# Side-chain swaps in a minibinder against a DUF3710 protein

The starting design is a 92-residue minibinder modelled against a DUF3710 domain-containing protein from Glycomycetaceae. All structures and outcomes here are computed predictions, not measurements.

Target sequence: MFKRRRGSKKQRPAEGAVLDSLAESGETYEREATEGPYDAADAPEDGIRRIDLGAIRLPVPKGVGFQAQTDAKGNISQVLLTTGSSALQLLVRAAPRSEGIWPEIREELTTTVAGQGGQVEEVEGRWGTELIAKVATKKGANTVRFCGVDGPRWFVQATFQGQRALDEDAAPELDEALRDLVIDRGSIAMPVREPLPLKLPPKMAEEAAARIAQRKAEGGDGSRAIIAAGDTPRPQVRRKPSPRPKR

Starting design: QISSEIQRKMERLLQRLPQLMQSKDSEDKREEFEEVQDEVEEVMAEIARERGGDDDDESVFVFFSNDDDDDNGGRAMYIYYILTYYLFFNVD

Co-folded model of the target and the binder:
């Protein structure tokens, strides 16, 4: 359930806002660290250029690509950083005031992976307790490494894939990006675990909107809208997808 | 909760991606990658529709780098890792 704003700074405490506030009395979890990800209140003046994505400010070191899944308004649903050998997926969520949630999330991820037939090993890595999850595929095993960082009222799940899932030293530029990440949780109450709002900067959002609009124009009505038939000028070749109902 | 038909589509797309993840670019591989990207974006739209969304919940993948000259290898890696996440870890 995703409640958008019960109120602004004038505060109309509702069950969602009250749940966030009333679960914790007076004490806020503080991340004990001299490195990031930083809470915005503690972010250093380090001169690092970061892309403003709303609730996070994301550094993109040299050699790192930034990718996002986004809608026409620039609302981001997936954030990934890549190198030639590795990937880092970032999920940023609201968290309780008084305690971290990574231990609970680790248990849930372990259960989910086991339910998919996979195996999970807890290890101590660069980001504290981490999970190495392996799921057998037809071509061997697929491995990911889940990392979690708790902060004041926020939580970052950092999921490594590729070489960095196997070798902690494989992609130092991804760890650099995570170390320099800034989280701007803001003051508005949110349900615990709700994804923080991420949004592309206006110029990047214009590119996403143009791509979606082009697909609607080529497809006509938006059915299977991602792949569109070409118009008289054909800037991109598309194939029709197969439709599928869901269980 | 992804339907079996969507899972099979994702598995077929995953089989096409490893060769696109190589660093060598060509016009043929660029065209094949764009086709794969379009099919993956359609699969993601099907997932969104099945989870109670309607056709207005369209999304696309966008790619940015510091150089803007990244090859299709890095973009194929993004698609591969997103599909792998949805297929094997089934987390919303």
């Amino acid at each position: 359930m995703f409640k958008r704003r019960r109120g602004s700074k004038k505060q109309r405490p509702a069950e969602g806002a009250v749940l966030d506030s009333l679960a914790e009395s007076g004490e806020t979890y503080e991340r004990e660290a001299t490195e990031g990800p930083y809470d915005a209140a503690d972010a250093p003046e380090d001169g690092i250029r970061r892309i403003d994505l709303g609730a996070i400010r994301l550094p993109v070191p040299k050699g790192v690509g930034f990718q996002a899944q986004t809608d026409a308004k620039g609302n981001i649903s997936q954030v990934l950083l890549t190198t030639g050998s590795s990937a880092l997926q970032l999920l940023v969520r609201a968290a309780p005031r008084s305690e971290g949630i990574w231990p609970e999330i680790r248990e849930e991820l372990t259960t989910t992976v086991a339910g998919q037939g996979g195996q999970v090993e807890e290890v101590e890595g660069r980001w504290g307790t981490e999970l190495i999850a392996k799921v057998a595929t037809k071509k061997g095993a697929n491995t990911v490494r889940f990392c979690g960082v708790d902060g004041p009222r926020w939580f970052v799940q950092a999921t490594f894939q590729g070489q960095r899932a196997l070798d902690e030293d494989a992609a130092p530029e991804l760890d650099e990006a995570l170390r320099d990440l800034v989280i701007d949780r803001g003051s508005i109450a949110m349900p615990v675990r709700e994804p923080l709002p991420l949004k592309l900067p206006p110029k990047m959002a214009e590119e996403a909107a143009a791509r979606i609009a082009q697909r609607k124009a080529e497809g006509g009505d938006g059915s299977r809208a991602i792949i569109a038939a070409g118009d008289t000028p054909r800037p991109q070749v598309r194939r029709k997808p197969s439709p599928r109902p869901k269980r | 909760q992804i339907s079996s038909e969507i899972q099979r589509k994702m598995e077929r797309l995953l089989q096409r991606l490893p060769q696109l993840m190589q660093s060598k670019d060509s016009e043929d591989k660029r065209e094949e990658f764009e086709e794969v990207q379009d099919e993956v974006e359609e699969v993601m739209a099907e997932i969104a529709r099945e989870r109670g969304g309607d056709d207005d919940d369209e999304s696309v993948f966008v790619f940015f780098s510091n150089d803007d000259d990244d090859d299709n290898g890095g973009r194929a890696m993004y698609i591969y890792y997103i599909l792998t996440y949805y297929l094997f870890f089934n987390v919303d």

The binder's strand pairs with a target strand, with backbone hydrogen bonds from Val60, Val62 and Phe64 to target Thr70, Ala68 and Phe66. Binder helix 3 lies across the target's sheet, while Asp38 and Glu41 in helix 2 form salt bridges with target Arg211. Each mutant is made from, and compared with, the best design so far, called the reference.

## 1. p.Glu58His

The prediction for p.Glu58His shows essentially no effect on binding, and the reference stands. In this binder loop, glutamate rests against target Ile212, whereas histidine only grazes Thr70, Asp71, Ala72 and Lys216 as the binder repositions. The acid appears dispensable.

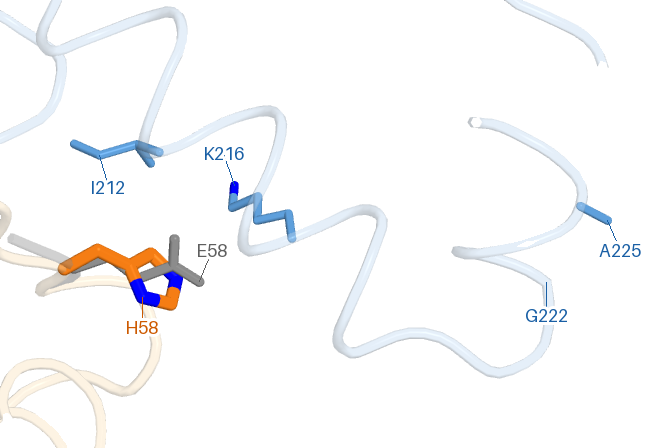
The p.Glu58His swap near target Ile212 and Lys216, with the old side chain gray, the new one orange and target residues blue. Here and below, any dashes link polar atoms that lie close in one sampled model; a bond that most other predictions lack is treated as absent in the text.

## 2. p.Glu39Trp

Within the binder, p.Glu39Trp decreases predicted affinity and is discarded. Neither side chain at this helix 2 position holds a lasting target contact. The binder moves, its Gln15 reaching target Lys139 and its Met77 leaving Gly84, so the cost seems indirect.

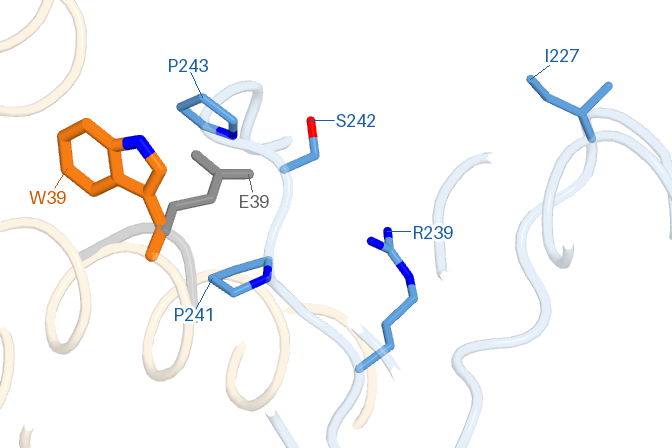
The p.Glu39Trp swap with target Ile227, Arg239 and Pro241.

## 3. p.Glu42Asp

For p.Glu42Asp, the predicted outcome is no appreciable change in affinity, so the reference remains. Glutamate in helix 2 merely brushes target Arg224, while the shorter aspartate forms a salt bridge with Arg215 in an altered pose. An added charge pair need not bring a net gain.

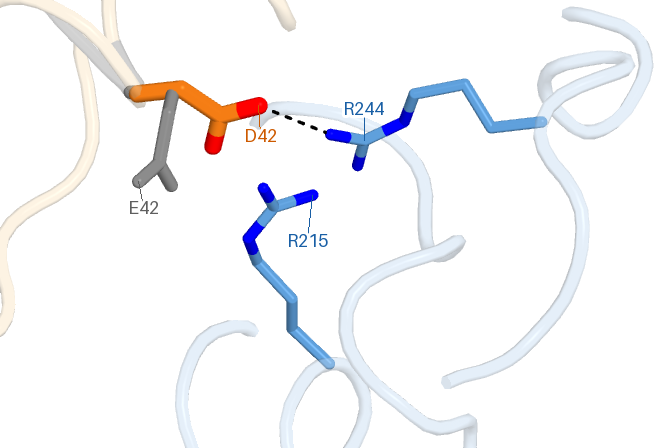
The p.Glu42Asp swap with target Arg215 and Arg244, the old binder overlaid on the new pose.

## 4. p.Arg51Met/p.Leu87Gly

The computed effect of p.Arg51Met/p.Leu87Gly on binding is unfavorable, and both swaps are dropped. Neither original residue consistently touches the target, yet the mutant cannot be placed reliably. Glycine may destabilize helix 3, although its effect cannot be separated from the lost charge in helix 2.

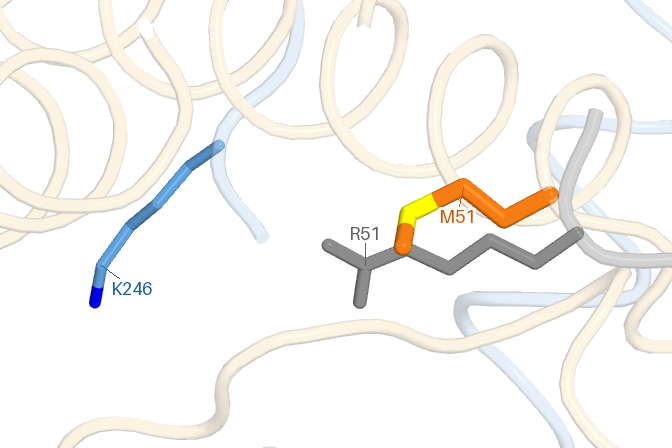
The p.Arg51Met swap with target Lys246.

## 5. p.Tyr85Trp

The p.Tyr85Trp swap lowers modelled affinity and is not kept. Tyrosine in helix 3 skims target Leu91 and Phe146, and tryptophan engages both more fully. However, the binder loses its Asp38–Arg211 and Glu41–Arg215 salt bridges and its Val60–Ala208 contact, suggesting that the larger ring displaces it.

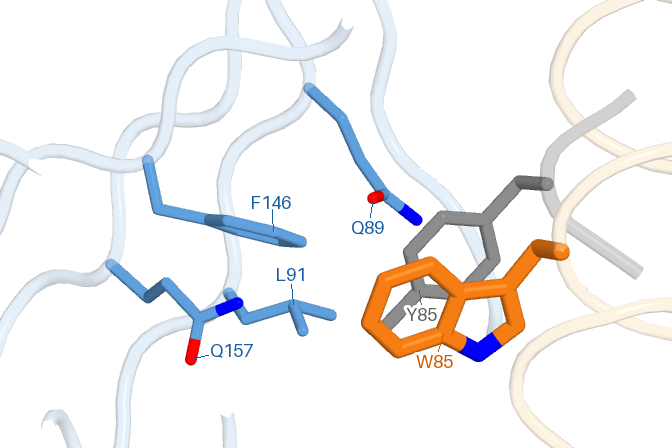
The p.Tyr85Trp swap with target Gln89, Leu91, Phe146 and Gln157.

## 6. p.Pro18Glu/p.Met77Arg/p.Tyr81Phe

For p.Pro18Glu/p.Met77Arg/p.Tyr81Phe, the predicted outcome is a gain of affinity, making this the new reference. In helix 3, Arg77 donates a hydrogen bond to the backbone of target Gly84, which methionine's side chain cannot do. Phe81 keeps tyrosine's contacts with Ala87, Gln161 and Gly162, adding Ser86 and a hydrogen bond from its backbone to Gln161. In helix 1, Glu18 just reaches target Lys139, where proline had no partner. The pose also changes, and no single swap can be credited.

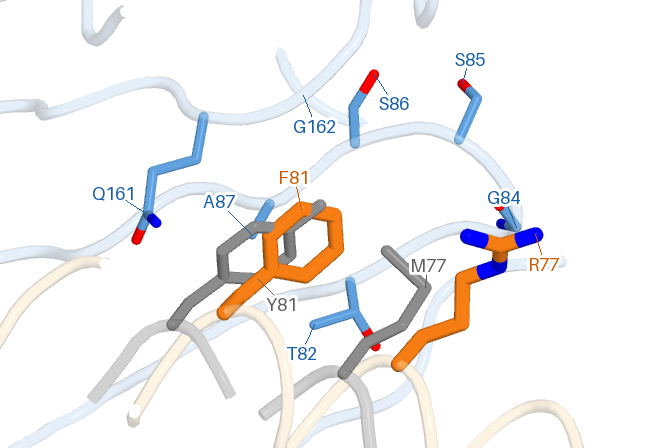
The p.Tyr81Phe and p.Met77Arg swaps with target Gly84, Ser86, Ala87 and Gln161.

## 7. p.Asp38Ser/p.Glu39Arg/p.Phe88Lys

The prediction for p.Asp38Ser/p.Glu39Arg/p.Phe88Lys is unfavorable to binding, and the reference holds. Positions 38 and 39 make little target contact in either model. In helix 3, Lys88 keeps phenylalanine's contact with target Thr137 and hydrogen-bonds through its backbone to Gln116, but loses Val135. A charged chain plausibly suits that nonpolar surface poorly, though removing two acids may also matter.

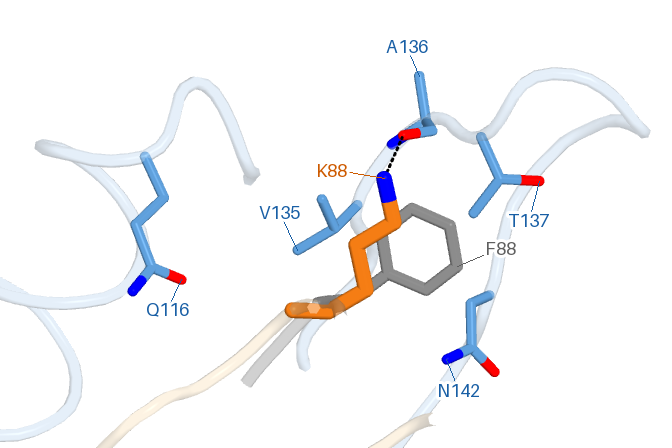
The p.Phe88Lys swap with target Gln116, Val135 and Thr137.

## 8. p.Glu42Trp/p.Phe81Gln

Together, p.Glu42Trp/p.Phe81Gln sharply decrease predicted affinity and are rejected. No dependable binding arrangement emerges. Glu42 has no regular partner in the reference, whereas Phe81 covers target Ser86, Ala87, Gln161 and Gly162. Exchanging that ring for a flexible polar chain is the likelier cause, but it is not tested alone.

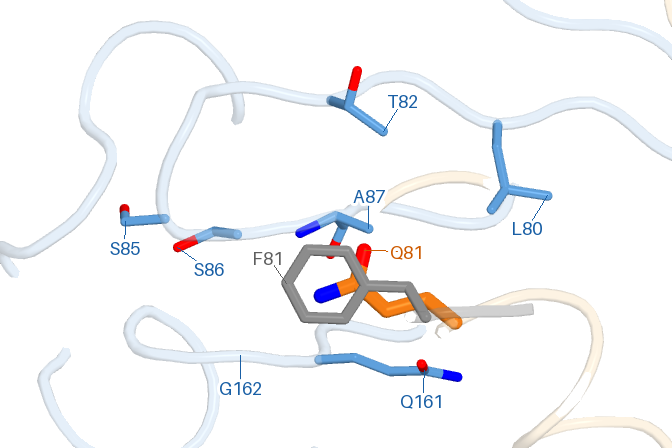
The p.Phe81Gln swap with target Ser86, Ala87, Gln161 and Gly162.

## 9. p.Ala45Trp

For p.Ala45Trp, the predicted outcome is a loss of affinity, and alanine stays. Neither residue at this helix 2 site engages the target. The binder settles differently and its Val62 leaves target Ala68, but the contacts offer no clear explanation.

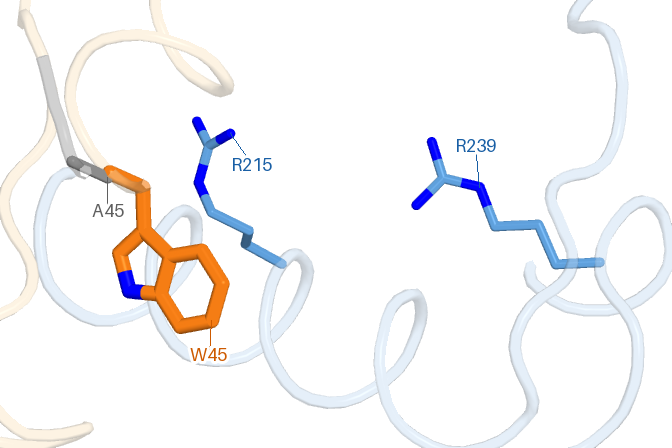
The p.Ala45Trp swap with target Arg215 and Arg239.

## 10. p.Phe64Val

The computed effect of p.Phe64Val on binding is about neutral, leaving the reference unchanged. Valine preserves the strand's backbone bond and side-chain contact with target Phe66, and also meets Met204. The aromatic ring appears unnecessary here.

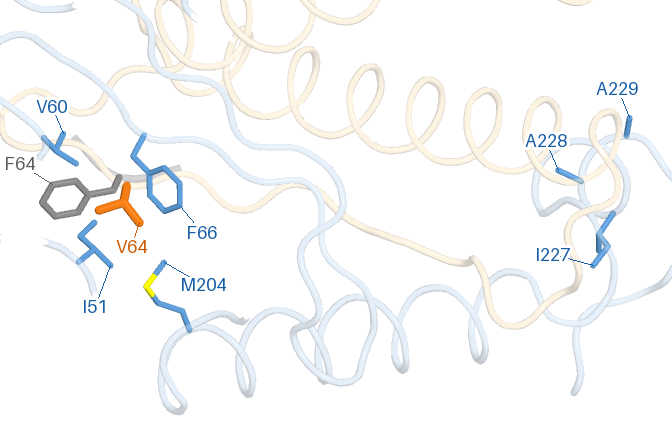
The p.Phe64Val swap with target Phe66 and Met204.

## 11. p.Ala48Leu/p.Phe64Ala

Within the binder, p.Ala48Leu/p.Phe64Ala increases predicted affinity, and both swaps enter the reference. Ala64 gives up the ring's contact with target Phe66 but keeps the backbone bond, again suggesting that strand pairing is what counts here. Leu48 in helix 2, like alanine, has no persistent target partner in this model. Binder Glu58 regains Ile212, but the source of the gain is unclear.

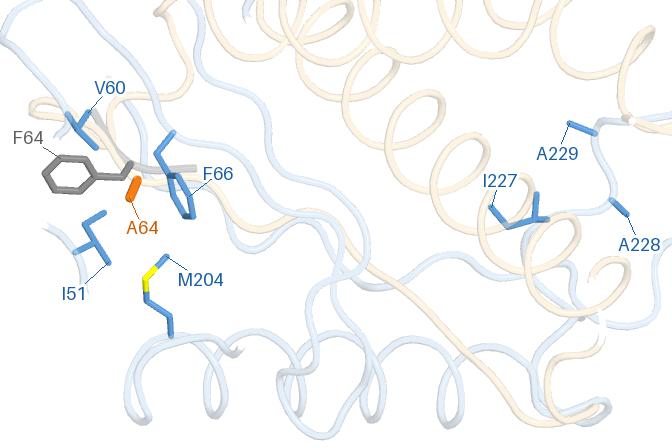
The p.Phe64Ala swap with target Ile51, Phe66 and Met204.

## 12. p.Glu18Leu/p.Arg77Lys/p.Tyr78Trp

For p.Glu18Leu/p.Arg77Lys/p.Tyr78Trp, the predicted outcome is a large loss of affinity, and none is retained. Leucine cannot make the salt bridge that Glu18 now forms with target Lys139. Trp78 in helix 3 keeps Gln67 but loses tyrosine's contacts with Gly65 and Thr82, including a hydrogen bond to the latter. Lys77 preserves the Gly84 interactions, so the visible losses lie at the other two sites.

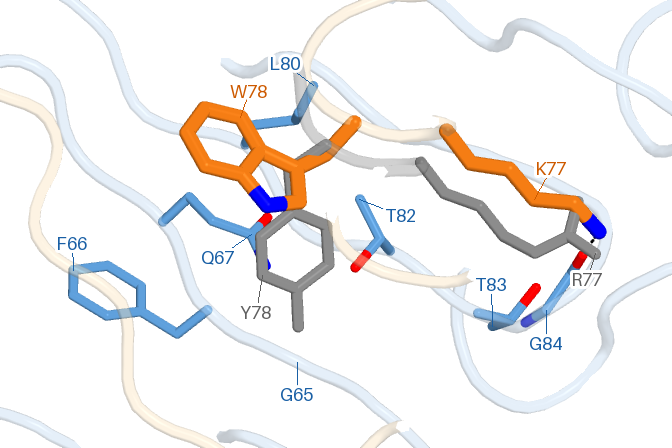
The p.Tyr78Trp and p.Arg77Lys swaps with target Gln67, Thr82 and Gly84.

## 13. p.Arg75His/p.Arg77Lys

The prediction for p.Arg75His/p.Arg77Lys shows weaker binding, so both helix 3 arginines stay. Position 75 has no stable target contact either way. Lys77 still hydrogen-bonds to target Gly84 but no longer lies against it, and binder Val60 leaves Ala208 as the pose changes. Arginine may suit this loop better, though lysine is never tested alone.

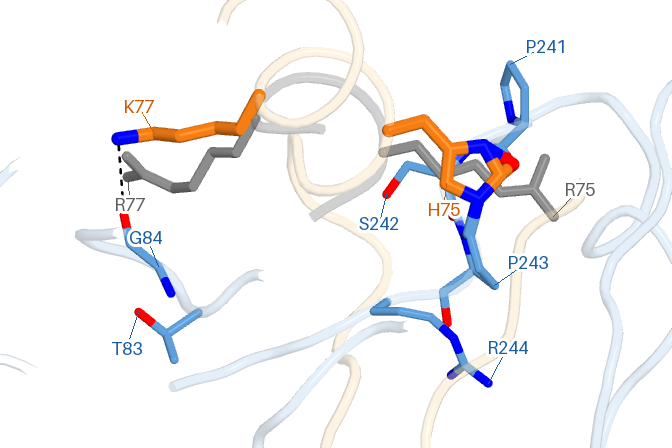
The p.Arg77Lys and p.Arg75His swaps with target Thr83, Gly84 and Pro243.

## 14. p.Gly74Gln

The p.Gly74Gln swap raises modelled affinity and joins the reference. Glycine in helix 3 offers the target no side chain, whereas glutamine hydrogen-bonds to the backbone of target Phe66 and rests against Gln67. Binder Val62 also gains contacts with Ala68 and Leu200. The amide probably helps fasten the helix beside the paired strands.

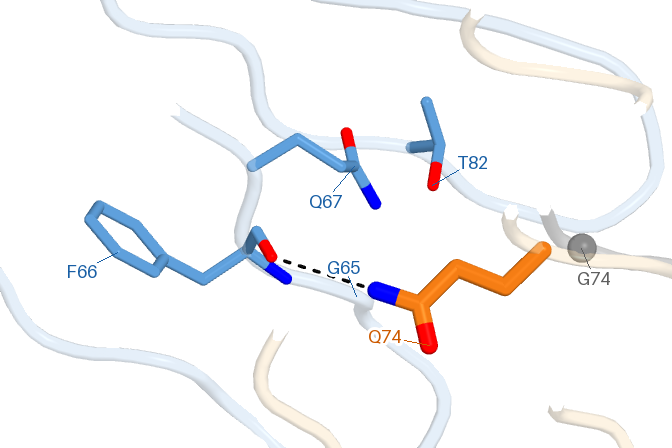
The p.Gly74Gln swap with target Phe66 and Gln67.

## 15. p.Val60Gly/p.Tyr85Gly

For p.Val60Gly/p.Tyr85Gly, the predicted outcome is a steep loss of affinity, and the reference stands. Gly60 keeps its backbone bond to target Thr70 but forfeits valine's contacts with Ala208, Arg211 and Ile212. Gly85 scarcely reaches Gln161, which tyrosine covers, and binder Val62 trades three partners for Ala208 as the binder moves. Lost packing and a more flexible backbone may both contribute.

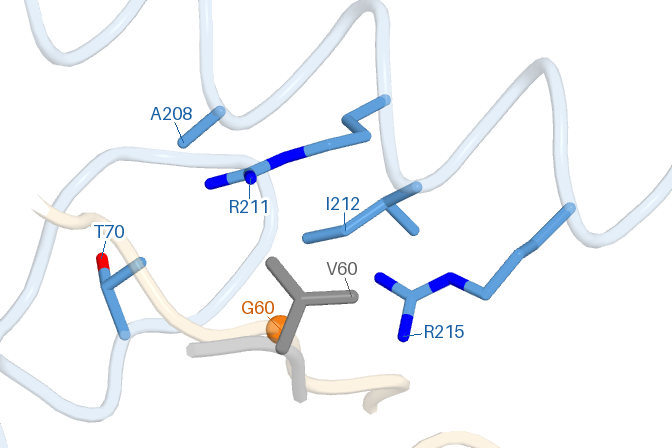
The p.Val60Gly swap with target Thr70, Ala208, Arg211 and Ile212.

## 16. p.Gln1Ser/p.Ile82Gln

The computed effect of p.Gln1Ser/p.Ile82Gln on binding is unfavorable, and neither is carried forward. The terminal residue stays clear of the target. In helix 3, Gln82 replaces isoleucine's nonpolar contact with target Gln78 by a hydrogen bond, which may not repay the cost of removing water from the amide.

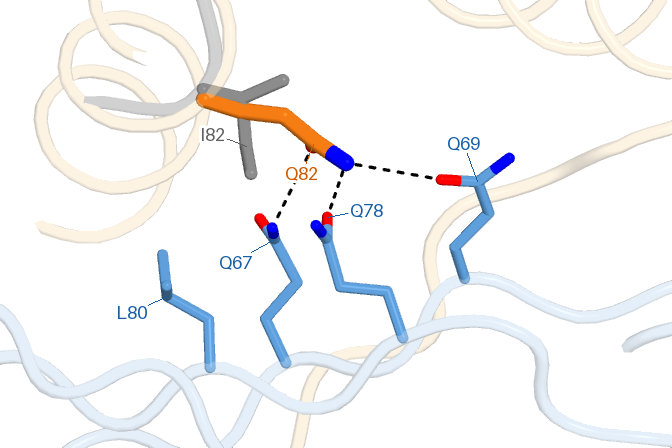
The p.Ile82Gln swap with target Gln78 and Leu80.

## 17. p.Val60Gly/p.Tyr78Leu/p.Phe88Leu

Within the binder, p.Val60Gly/p.Tyr78Leu/p.Phe88Leu greatly decreases predicted affinity and is set aside. Gly60 again loses the target helix, and neighboring strand contacts loosen in a changed pose. Leu78 keeps target Gln67 and Leu80 and adds Thr82, but lacks tyrosine's hydrogen bond to Gln78, while Leu88 loses Thr137. Both mutants containing Gly60 fare far worse, implicating that swap without isolating it.

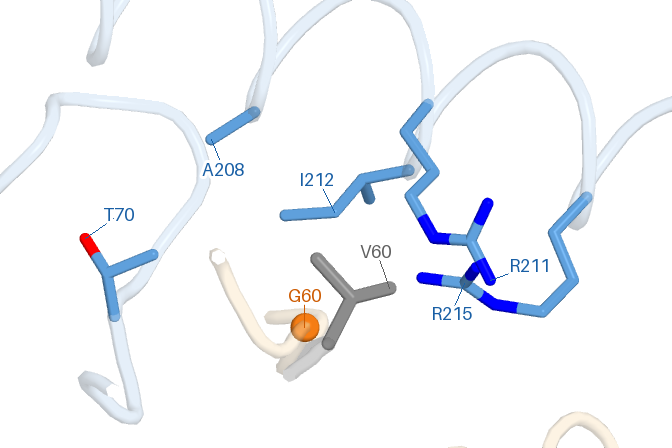
The p.Val60Gly swap with target Ala208, Arg211, Ile212 and Arg215.

## The resulting design and the target's preferences

The best design is mutant 14, carrying p.Pro18Glu/p.Ala48Leu/p.Phe64Ala/p.Gly74Gln/p.Met77Arg/p.Tyr81Phe. It has a confidently modelled interface and is predicted to bind far better than the starting design.

Final design: QISSEIQRKMERLLQRLEQLMQSKDSEDKREEFEEVQDEVEEVMAEILRERGGDDDDESVFVFASNDDDDDNGQRARYIYFILTYYLFFNVD

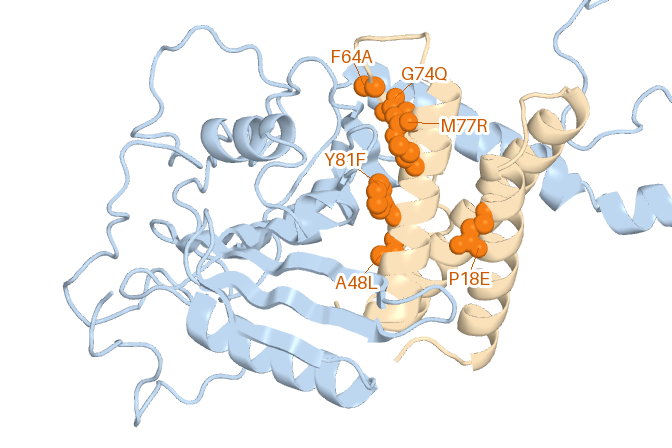
The final complex, with the target pale blue, the binder pale orange and side chains that differ from the start as orange spheres.

The predictions favor a binder strand paired with target Phe66, Ala68 and Thr70. Valines at binder positions 60 and 62 supply nonpolar contact with the target's Leu200–Ile212 region, while position 64 can be small.

Along helix 3, they favor Gln74, the only swap predicted to help on its own, and Arg77, both donating hydrogen bonds to target backbone. Tyr78 offers a ring and a hydroxyl, Phe81 covers target Ala87 and Gln161, and Ile82 and Tyr85 add packing. Phe88 and the unvaried Phe89 cover the surface around target Val135. Acids complete the modelled interface, with binder Glu18 facing Lys139, and Asp38 and Glu41 facing Arg211 and Arg215.

The predictions disfavor tryptophan at binder positions 39, 45 and 85. On the less direct evidence of combined swaps, they also argue against glycine at 60, 85 or 87, replacing Tyr78, and polar side chains at 81, 82 or 88.